Biochemist: What is the target, and where does the binder sit? These are the starting sequences.

Target: MKDYIEERVIEISNYIIETGATVRDAAKVFKVSKSTVHKDVSERLLKINPTLWKEVKKVLEQNKAERHIRGGRATRNKYKAKRQEEINRIKAE

Minibinder, 91 residues: SDETALEAIRIISRAMAGYLRRELDHYRADDGELDEAVRRRLLRRFERAAARSQRRIDAYRRRQRAAGRPVDEAVLDRAMERYREPIRELQ

Here is the predicted structure of the unmutated complex.
Amino acid sequence: MKDYIEERVIEISNYIIETGATVRDAAKVFKVSKSTVHKDVSERLLKINPTLWKEVKKVLEQNKAERHIRGGRATRNKYKAKRQEEINRIKAE
Amino acid sequence: SDETALEAIRIISRAMAGYLRRELDHYRADDGELDEAVRRRLLRRFERAAARSQRRIDAYRRRQRAAGRPVDEAVLDRAMERYREPIRELQ
């Protein structure tokens, strides 16, 4: 696997975990197709880091479940909650 | 949007630098020592991540310049420093 692909896969994966982004959201941010993101975080990520793959899968499955309620809103709420959690940890130090 | 692009630069740098820092901490011995081959590999990983971040920033600057919009250099400098600090440590 080419180094630039591996680094892109890890960046996309961490972005999804950090923000709760959907495949579509990540495709826009990284300027690649949705199919590229899907391949990156499925078969490619599994080869690179299975632990990270499991975490991304959890986020994407939750996004899928929430799509029936409100598309996109869950992503924004998770980002806010995660950011607030990080801020709270900083305050507690 | 350009706010979304700037936010992405900030988030990706924090998330990726944190990821690589955790890898570094995982391989560092209790006495703070790091195997030489592992140190070189991690240095290259930070350097590649920094290069991708710089390309993302350069593209953002080109878009802002083309539109006549200002660039928040402090945010961009912070994003790059998240990679440069560990690079200096590992050199």
């Amino acid at each position: 696997m080419k180094d630039y692909i591996e680094e892109r896969v890890i960046e996309i994966s961490n972005y999804i975990i950090e923000t709760g982004a959907t495949v579509r959201d990540a495709a826009k941010v990284f300027k690649v197709s949705k199919s590229t993101v899907h391949k990156d975080v499925s078969e490619r990520l599994l080869k690179i880091n299975p632990t990270l793959w499991k975490e991304v899968k959890k986020v994407l499955e939750q996004n899928k479940a929430e799509r029936h309620i409100r598309g996109g809103r869950a992503t924004r709420n998770k980002y806010k909650a995660k950011r607030q959690e990080e801020i709270n940890r900083i305050k507690a130090e | 949007s350009d706010e979304t692009a700037l936010e992405a630069i900030r988030i990706i740098s924090r998330a990726m630098a944190g990821y690589l820092r955790r890898e570094l901490d995982h391989y560092r011995a209790d006495d703070g020592e790091l195997d030489e081959a592992v140190r070189r590999r991690l240095l290259r990983r930070f350097e590649r991540a920094a290069a991708r971040s710089q390309r993302r920033i350069d593209a953002y600057r080109r878009r802002q310049r083309a539109a006549g919009r200002p660039v928040d250099e402090a945010v961009l400098d912070r994003a790059m420093e998240r990679y440069r600090e560990p690079i200096r440590e590992l050199q």

Structural biologist: The target is SpoIIID, a transcriptional regulator of bacterial sporulation. The starting site centres on its first helix, where Ile10 and Tyr15, with nearby Phe30, offer nonpolar surface beside the acidic Asp3, Glu7 and Glu11. The binder's first helix covers the nonpolar part, and arginines on its second meet the acids. Every structure and outcome here is computed, with no binding measurements involved.

Biochemist: What happens with the binder mutations glutamate 7 to arginine and methionine 16 to aspartate?

Structural biologist: They are expected to reduce affinity greatly. In the parent, meaning the best design so far, Met16 rests against target Ile10 and Glu11, while binder Glu7 has no steady partner. The mutant cannot be placed reliably. Aspartate plausibly loses nonpolar contact and repels target Glu11, but the two mutations are not separated.

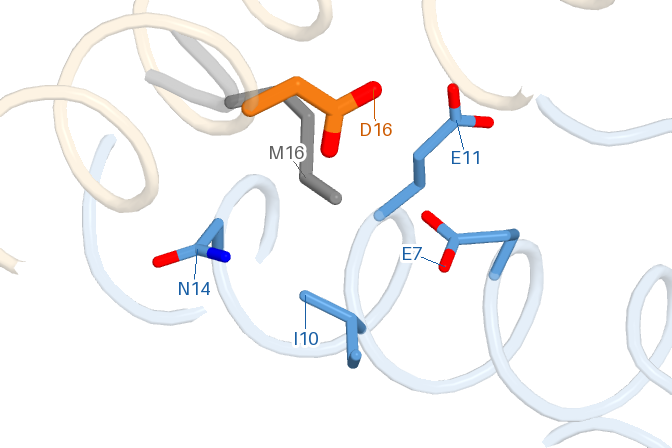
Methionine 16 to aspartate, overlaid on the parent's pose, with the old side chain gray, the new one orange, and target Glu7, Ile10, Glu11 and Asn14 blue. Throughout, dashed lines are the polar contacts of just the one model drawn; only those that persist from model to model count as bonds in the text.

Biochemist: And isoleucine 12 to methionine?

Structural biologist: It comes out behind in the prediction. On the binder's first helix, Ile12 touches target Glu11, Tyr15 and Phe30. Methionine keeps both rings but loses Glu11, and the binder shifts, giving up some packing by its Arg48 and Arg52 despite new contacts elsewhere. Branched isoleucine seems to fit better than a longer, flexible chain.

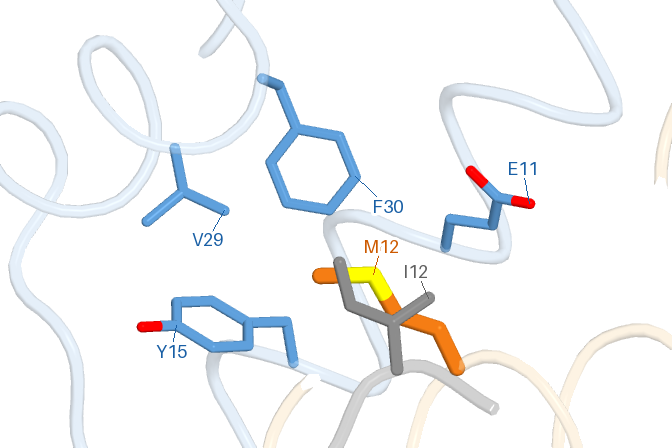
Isoleucine 12 to methionine, with target Glu11, Tyr15, Val29 and Phe30.

Biochemist: What about arginine 10 to leucine?

Structural biologist: That is predicted to be strongly deleterious. Arg10, on the binder's first helix, has no stable target contact, and the mutant has no dependable docking position, so the contacts don't explain the loss.

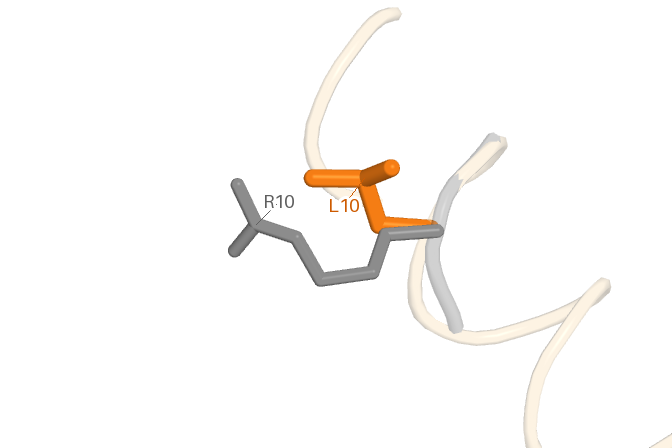
Arginine 10 to leucine on the parent's pose, with no target residue near enough to draw.

Biochemist: How does arginine 45 to glutamine fare?

Structural biologist: It is expected to enhance affinity, and this mutant becomes the parent. Arg45, on the binder's second helix, only grazes target Glu7 and Ile10, and glutamine makes no lasting contact. Binder Met16 gains target Asn14 and binder Arg52 gains target Glu7, while binder Ile11 loses target Glu18. The benefit may be indirect, with a smaller, neutral residue letting its neighbours settle.

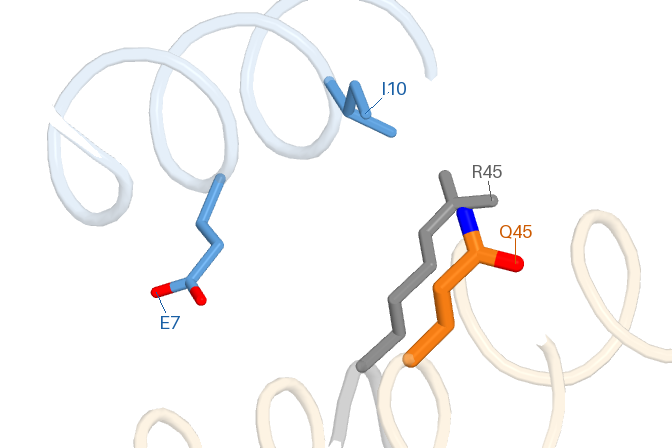
Arginine 45 to glutamine, with target Glu7 and Ile10.

Biochemist: What does isoleucine 12 to methionine do in this parent?

Structural biologist: It falls far behind in the prediction. Binder Ile12 sits against target Glu11 and Phe30, whereas methionine yields no convincing complex. Again, shape appears to matter as well as hydrophobicity.

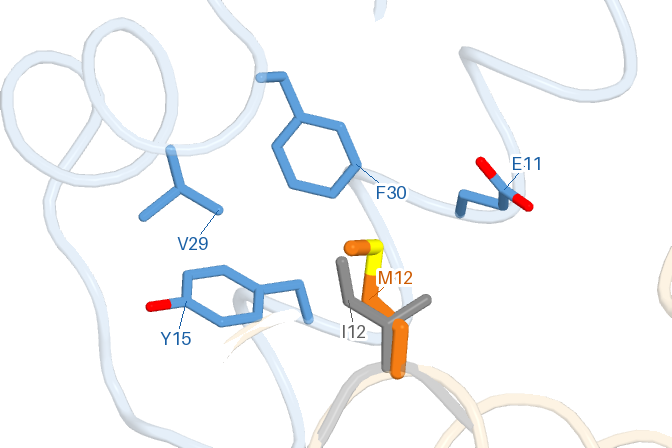
Isoleucine 12 to methionine, near target Glu11, Tyr15, Val29 and Phe30.

Biochemist: And arginine 52 to tryptophan?

Structural biologist: Affinity is expected to drop sharply. From the binder's second helix, Arg52 lies along target Glu7, Arg8 and Glu11, forming a salt bridge with Glu11. The mutant's placement is uncertain, perhaps because a bulky, neutral ring cannot replace that charge pair.

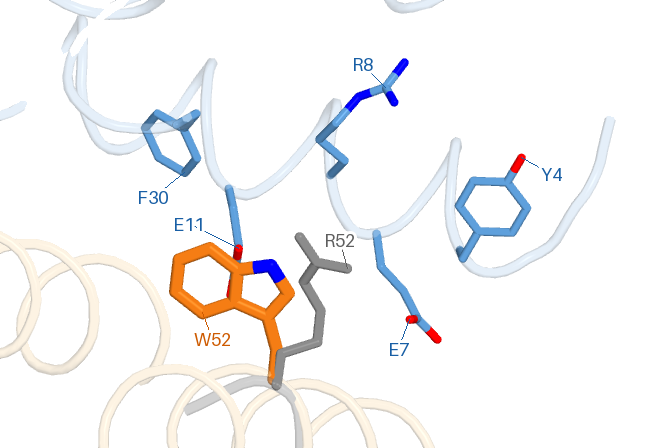
Arginine 52 to tryptophan on the parent's pose, with target Tyr4, Glu7, Arg8, Glu11 and Phe30.

Biochemist: What about arginine 52 to glycine?

Structural biologist: This too is predicted to be highly deleterious. Glycine hardly reaches target Glu11, and the salt bridge disappears. The binder shifts, its Ile12 losing target Glu11 and its Arg48 losing target Glu7. Arg52 may therefore hold neighbouring contacts in register, and glycine may also loosen the helix.

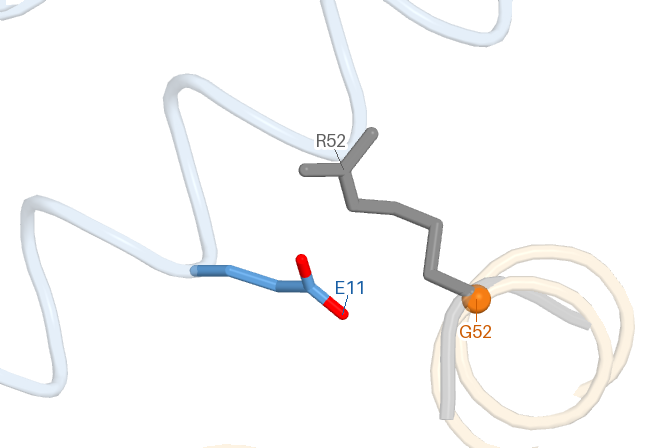
Arginine 52 to glycine beside target Glu11, with the parent laid onto the new pose.

Biochemist: How about arginine 10 to leucine together with arginine 22 to methionine?

Structural biologist: The pair comes out ahead in the prediction, and both mutations join Gln45 in the parent. Where binder Arg10 had no steady partner, Leu10 nestles against Ile87 and Ile90 on the target's C-terminal helix, a good nonpolar match. Binder Glu7 gains a salt bridge to target Arg83, and binder Ile11 reaches target Arg83 and Glu86, though binder Met16 loses target Asn14. Further along the binder's first helix, Arg22 brushed target Asn14, while Met22 has no persistent contact. Leu10 alone fared badly before Gln45 was present, and Met22 is not isolated, so neither gets sole credit.

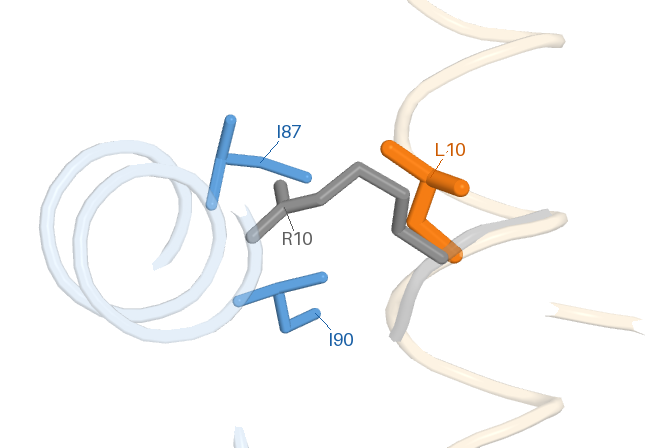
Arginine 10 to leucine beside target Ile87 and Ile90, with the earlier binder laid onto the new pose.

Biochemist: What does arginine 52 to isoleucine do?

Structural biologist: It is expected to reduce affinity substantially. Binder Arg52 still pairs with target Glu11, and with isoleucine no reliable arrangement emerges. A short hydrocarbon presumably lacks both the reach and the charge for this acidic patch.

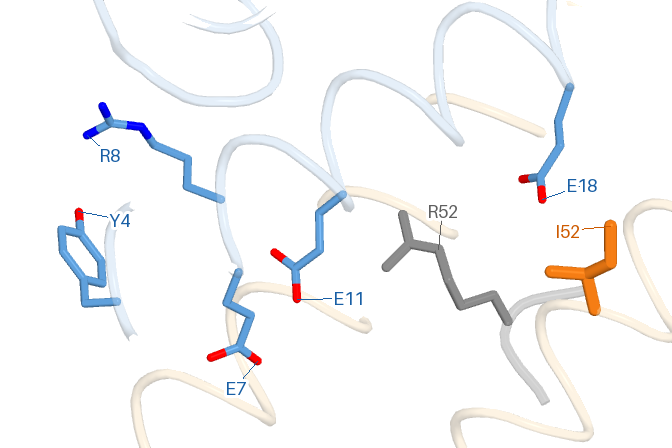
Arginine 52 to isoleucine, with target Tyr4, Glu7, Arg8, Glu11 and Glu18.

Biochemist: And arginine 56 to asparagine with arginine 63 to tryptophan?

Structural biologist: The prediction puts this mutant far behind. On the binder's second helix, Arg56 forms another salt bridge to target Glu11, while Arg63 lies near the like-charged target Lys31. The mutant cannot be positioned with confidence. Any relief of repulsion is apparently outweighed, but this pair alone cannot show which mutation is responsible.

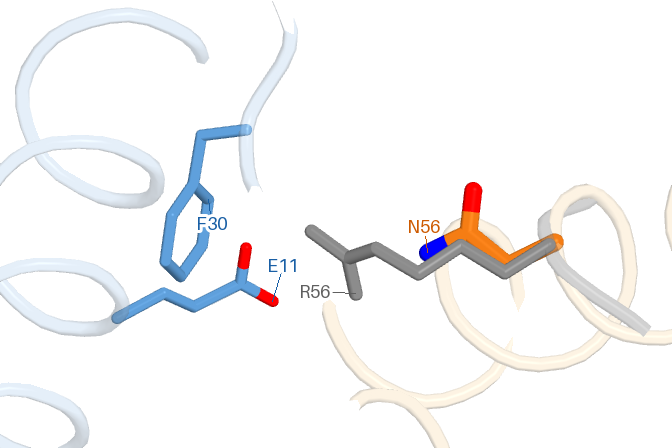
Arginine 56 to asparagine on the parent's pose, with target Glu11 and Phe30.

Biochemist: What about arginine 52 to lysine?

Structural biologist: It is predicted to be neutral, so the parent keeps arginine. Lysine gives up contact with target Glu7 and Arg8 but still lies against Glu11 and keeps the salt bridge. Set beside tryptophan, glycine and isoleucine, this suggests that positive charge on a long side chain is what counts.

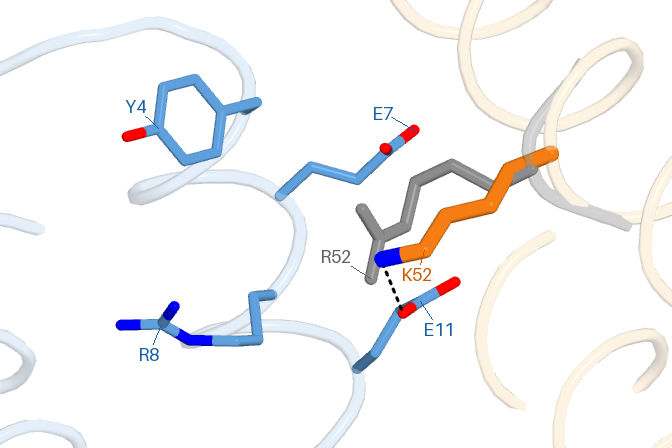
Arginine 52 to lysine, with target Tyr4, Glu7, Arg8 and Glu11.

Biochemist: How do arginine 56 to tyrosine and arginine 82 to threonine fare together?

Structural biologist: A large reduction in affinity is expected. Binder Arg56 pairs with target Glu11, and Arg82, on the binder's third helix, with target Glu93. Neither replacement is charged, and the modelled complex becomes unreliable. Losing two salt bridges could explain that, as could tyrosine's bulk.

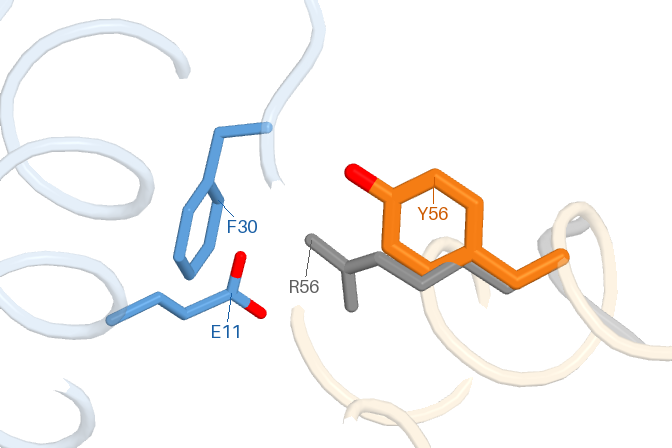
Arginine 56 to tyrosine on the parent's pose, with target Glu11 and Phe30.

Biochemist: And isoleucine 12 to alanine?

Structural biologist: That comes out far behind in the prediction. Alanine keeps isoleucine's contact with target Glu11 but loses Phe30. The binder moves, and its Ile11 trades target Thr19 and Arg83 for Asn14. Alanine seems too small for a space that methionine also fits poorly.

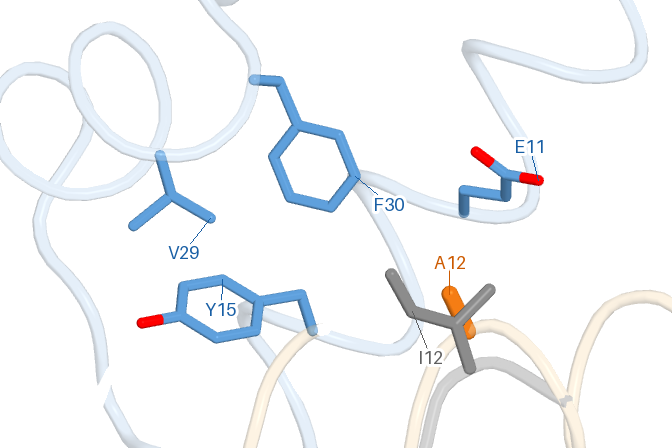
Isoleucine 12 to alanine, with target Glu11, Tyr15, Val29 and Phe30.

Biochemist: What about alanine 8 to leucine with arginine 56 to isoleucine?

Structural biologist: Together they are predicted to be severely deleterious. Ala8, on the binder's first helix, just skims target Tyr15 and Val29, and binder Arg56 bridges to target Glu11. No trustworthy placement remains. Leucine might crowd the interface, and isoleucine removes a charge, but their shares are unknown.

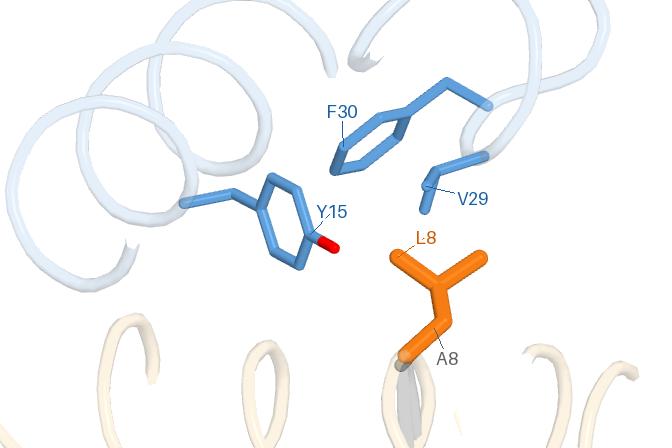
Alanine 8 to leucine on the parent's pose, with target Tyr15, Val29 and Phe30.

Biochemist: What does glutamate 7 to isoleucine do?

Structural biologist: It is expected to reduce affinity. Binder Glu7 forms a salt bridge with target Arg83 and touches Ile87. Isoleucine touches both but cannot pair charges. Binder Leu10 and Ile11 also lose target Ile87, and target Ile90 exchanges binder Arg14 for Val75. The salt bridge probably helps align this target helix.

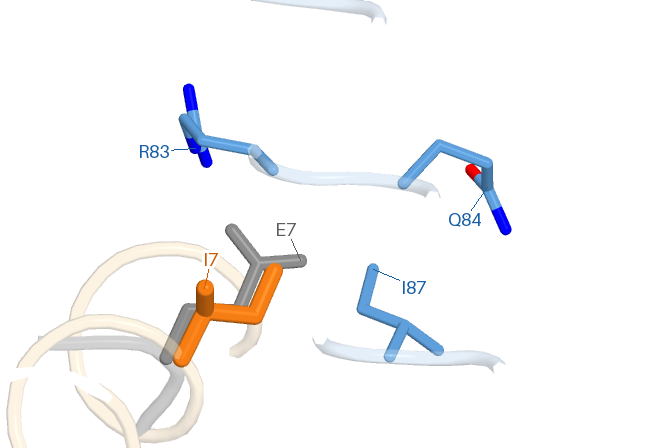
Glutamate 7 to isoleucine, with target Arg83, Gln84 and Ile87.

Biochemist: And arginine 56 to asparagine by itself?

Structural biologist: Predicted affinity is about unchanged, and the parent stays. Binder Asn56 loses the bridge to target Glu11, and binder Arg52 loses its packing there, while binder Arg14 gains target Arg89. The bridge from position 56 thus looks dispensable. That points to Trp63, alone or in combination, in the earlier asparagine double mutant. Tyrosine and isoleucine at 56 remain unresolved.

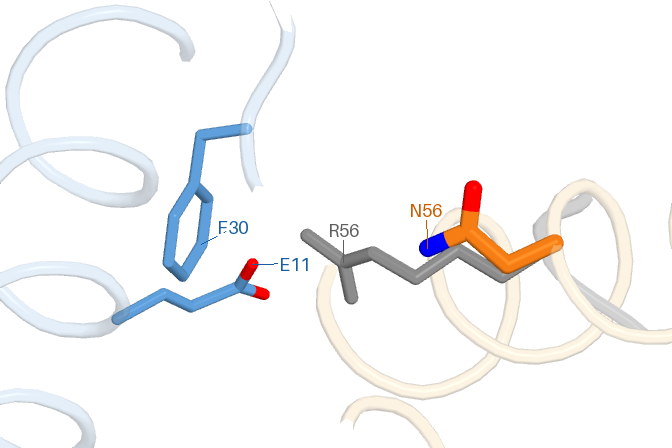
Arginine 56 to asparagine, with target Glu11 and Phe30.

Biochemist: Which design is best overall?

Structural biologist: The one carrying arginine 10 to leucine, arginine 22 to methionine and arginine 45 to glutamine. It comes out ahead of the start in the prediction, with a confidently modelled interface.

Final design: SDETALEAILIISRAMAGYLRMELDHYRADDGELDEAVRRRLLRQFERAAARSQRRIDAYRRRQRAAGRPVDEAVLDRAMERYREPIRELQ

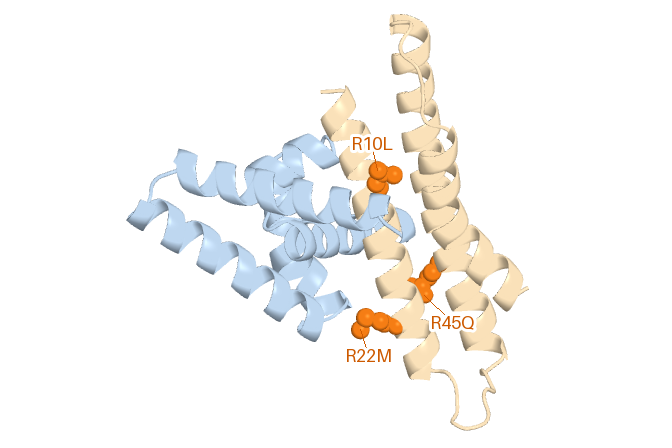
The whole final complex, with the target pale blue, the binder pale orange, and side chains that differ from the start as orange spheres.

Biochemist: So what does this target want from a binder?

Structural biologist: The predictions favor a largely nonpolar face on the binder's first helix: Ile12 against target Phe30, Ile11 against target Tyr15, and Met16 and Tyr19 over target Ile10. Beside it, they favor arginine or lysine at binder position 52 to pair with target Glu11, while binder Arg48 meets target Asp3.

On the target's C-terminal helix, they favor an acid at binder position 7 facing Arg83, and binder Leu10 against Ile87 and Ile90, though that leucine is favored only alongside Met22 and Gln45. Binder Arg14 and Arg82 add salt bridges to the target's acids at that end.

They disfavor shrinking binder Ile12 or swapping it for methionine, and removing the charge at binder position 7 or 52. Asp16, Leu8, Trp63 and Thr82 in the binder warrant caution, although each appears only in a double mutant. Binder position 56 tolerates asparagine, so two salt bridges to the same target residue need not matter equally.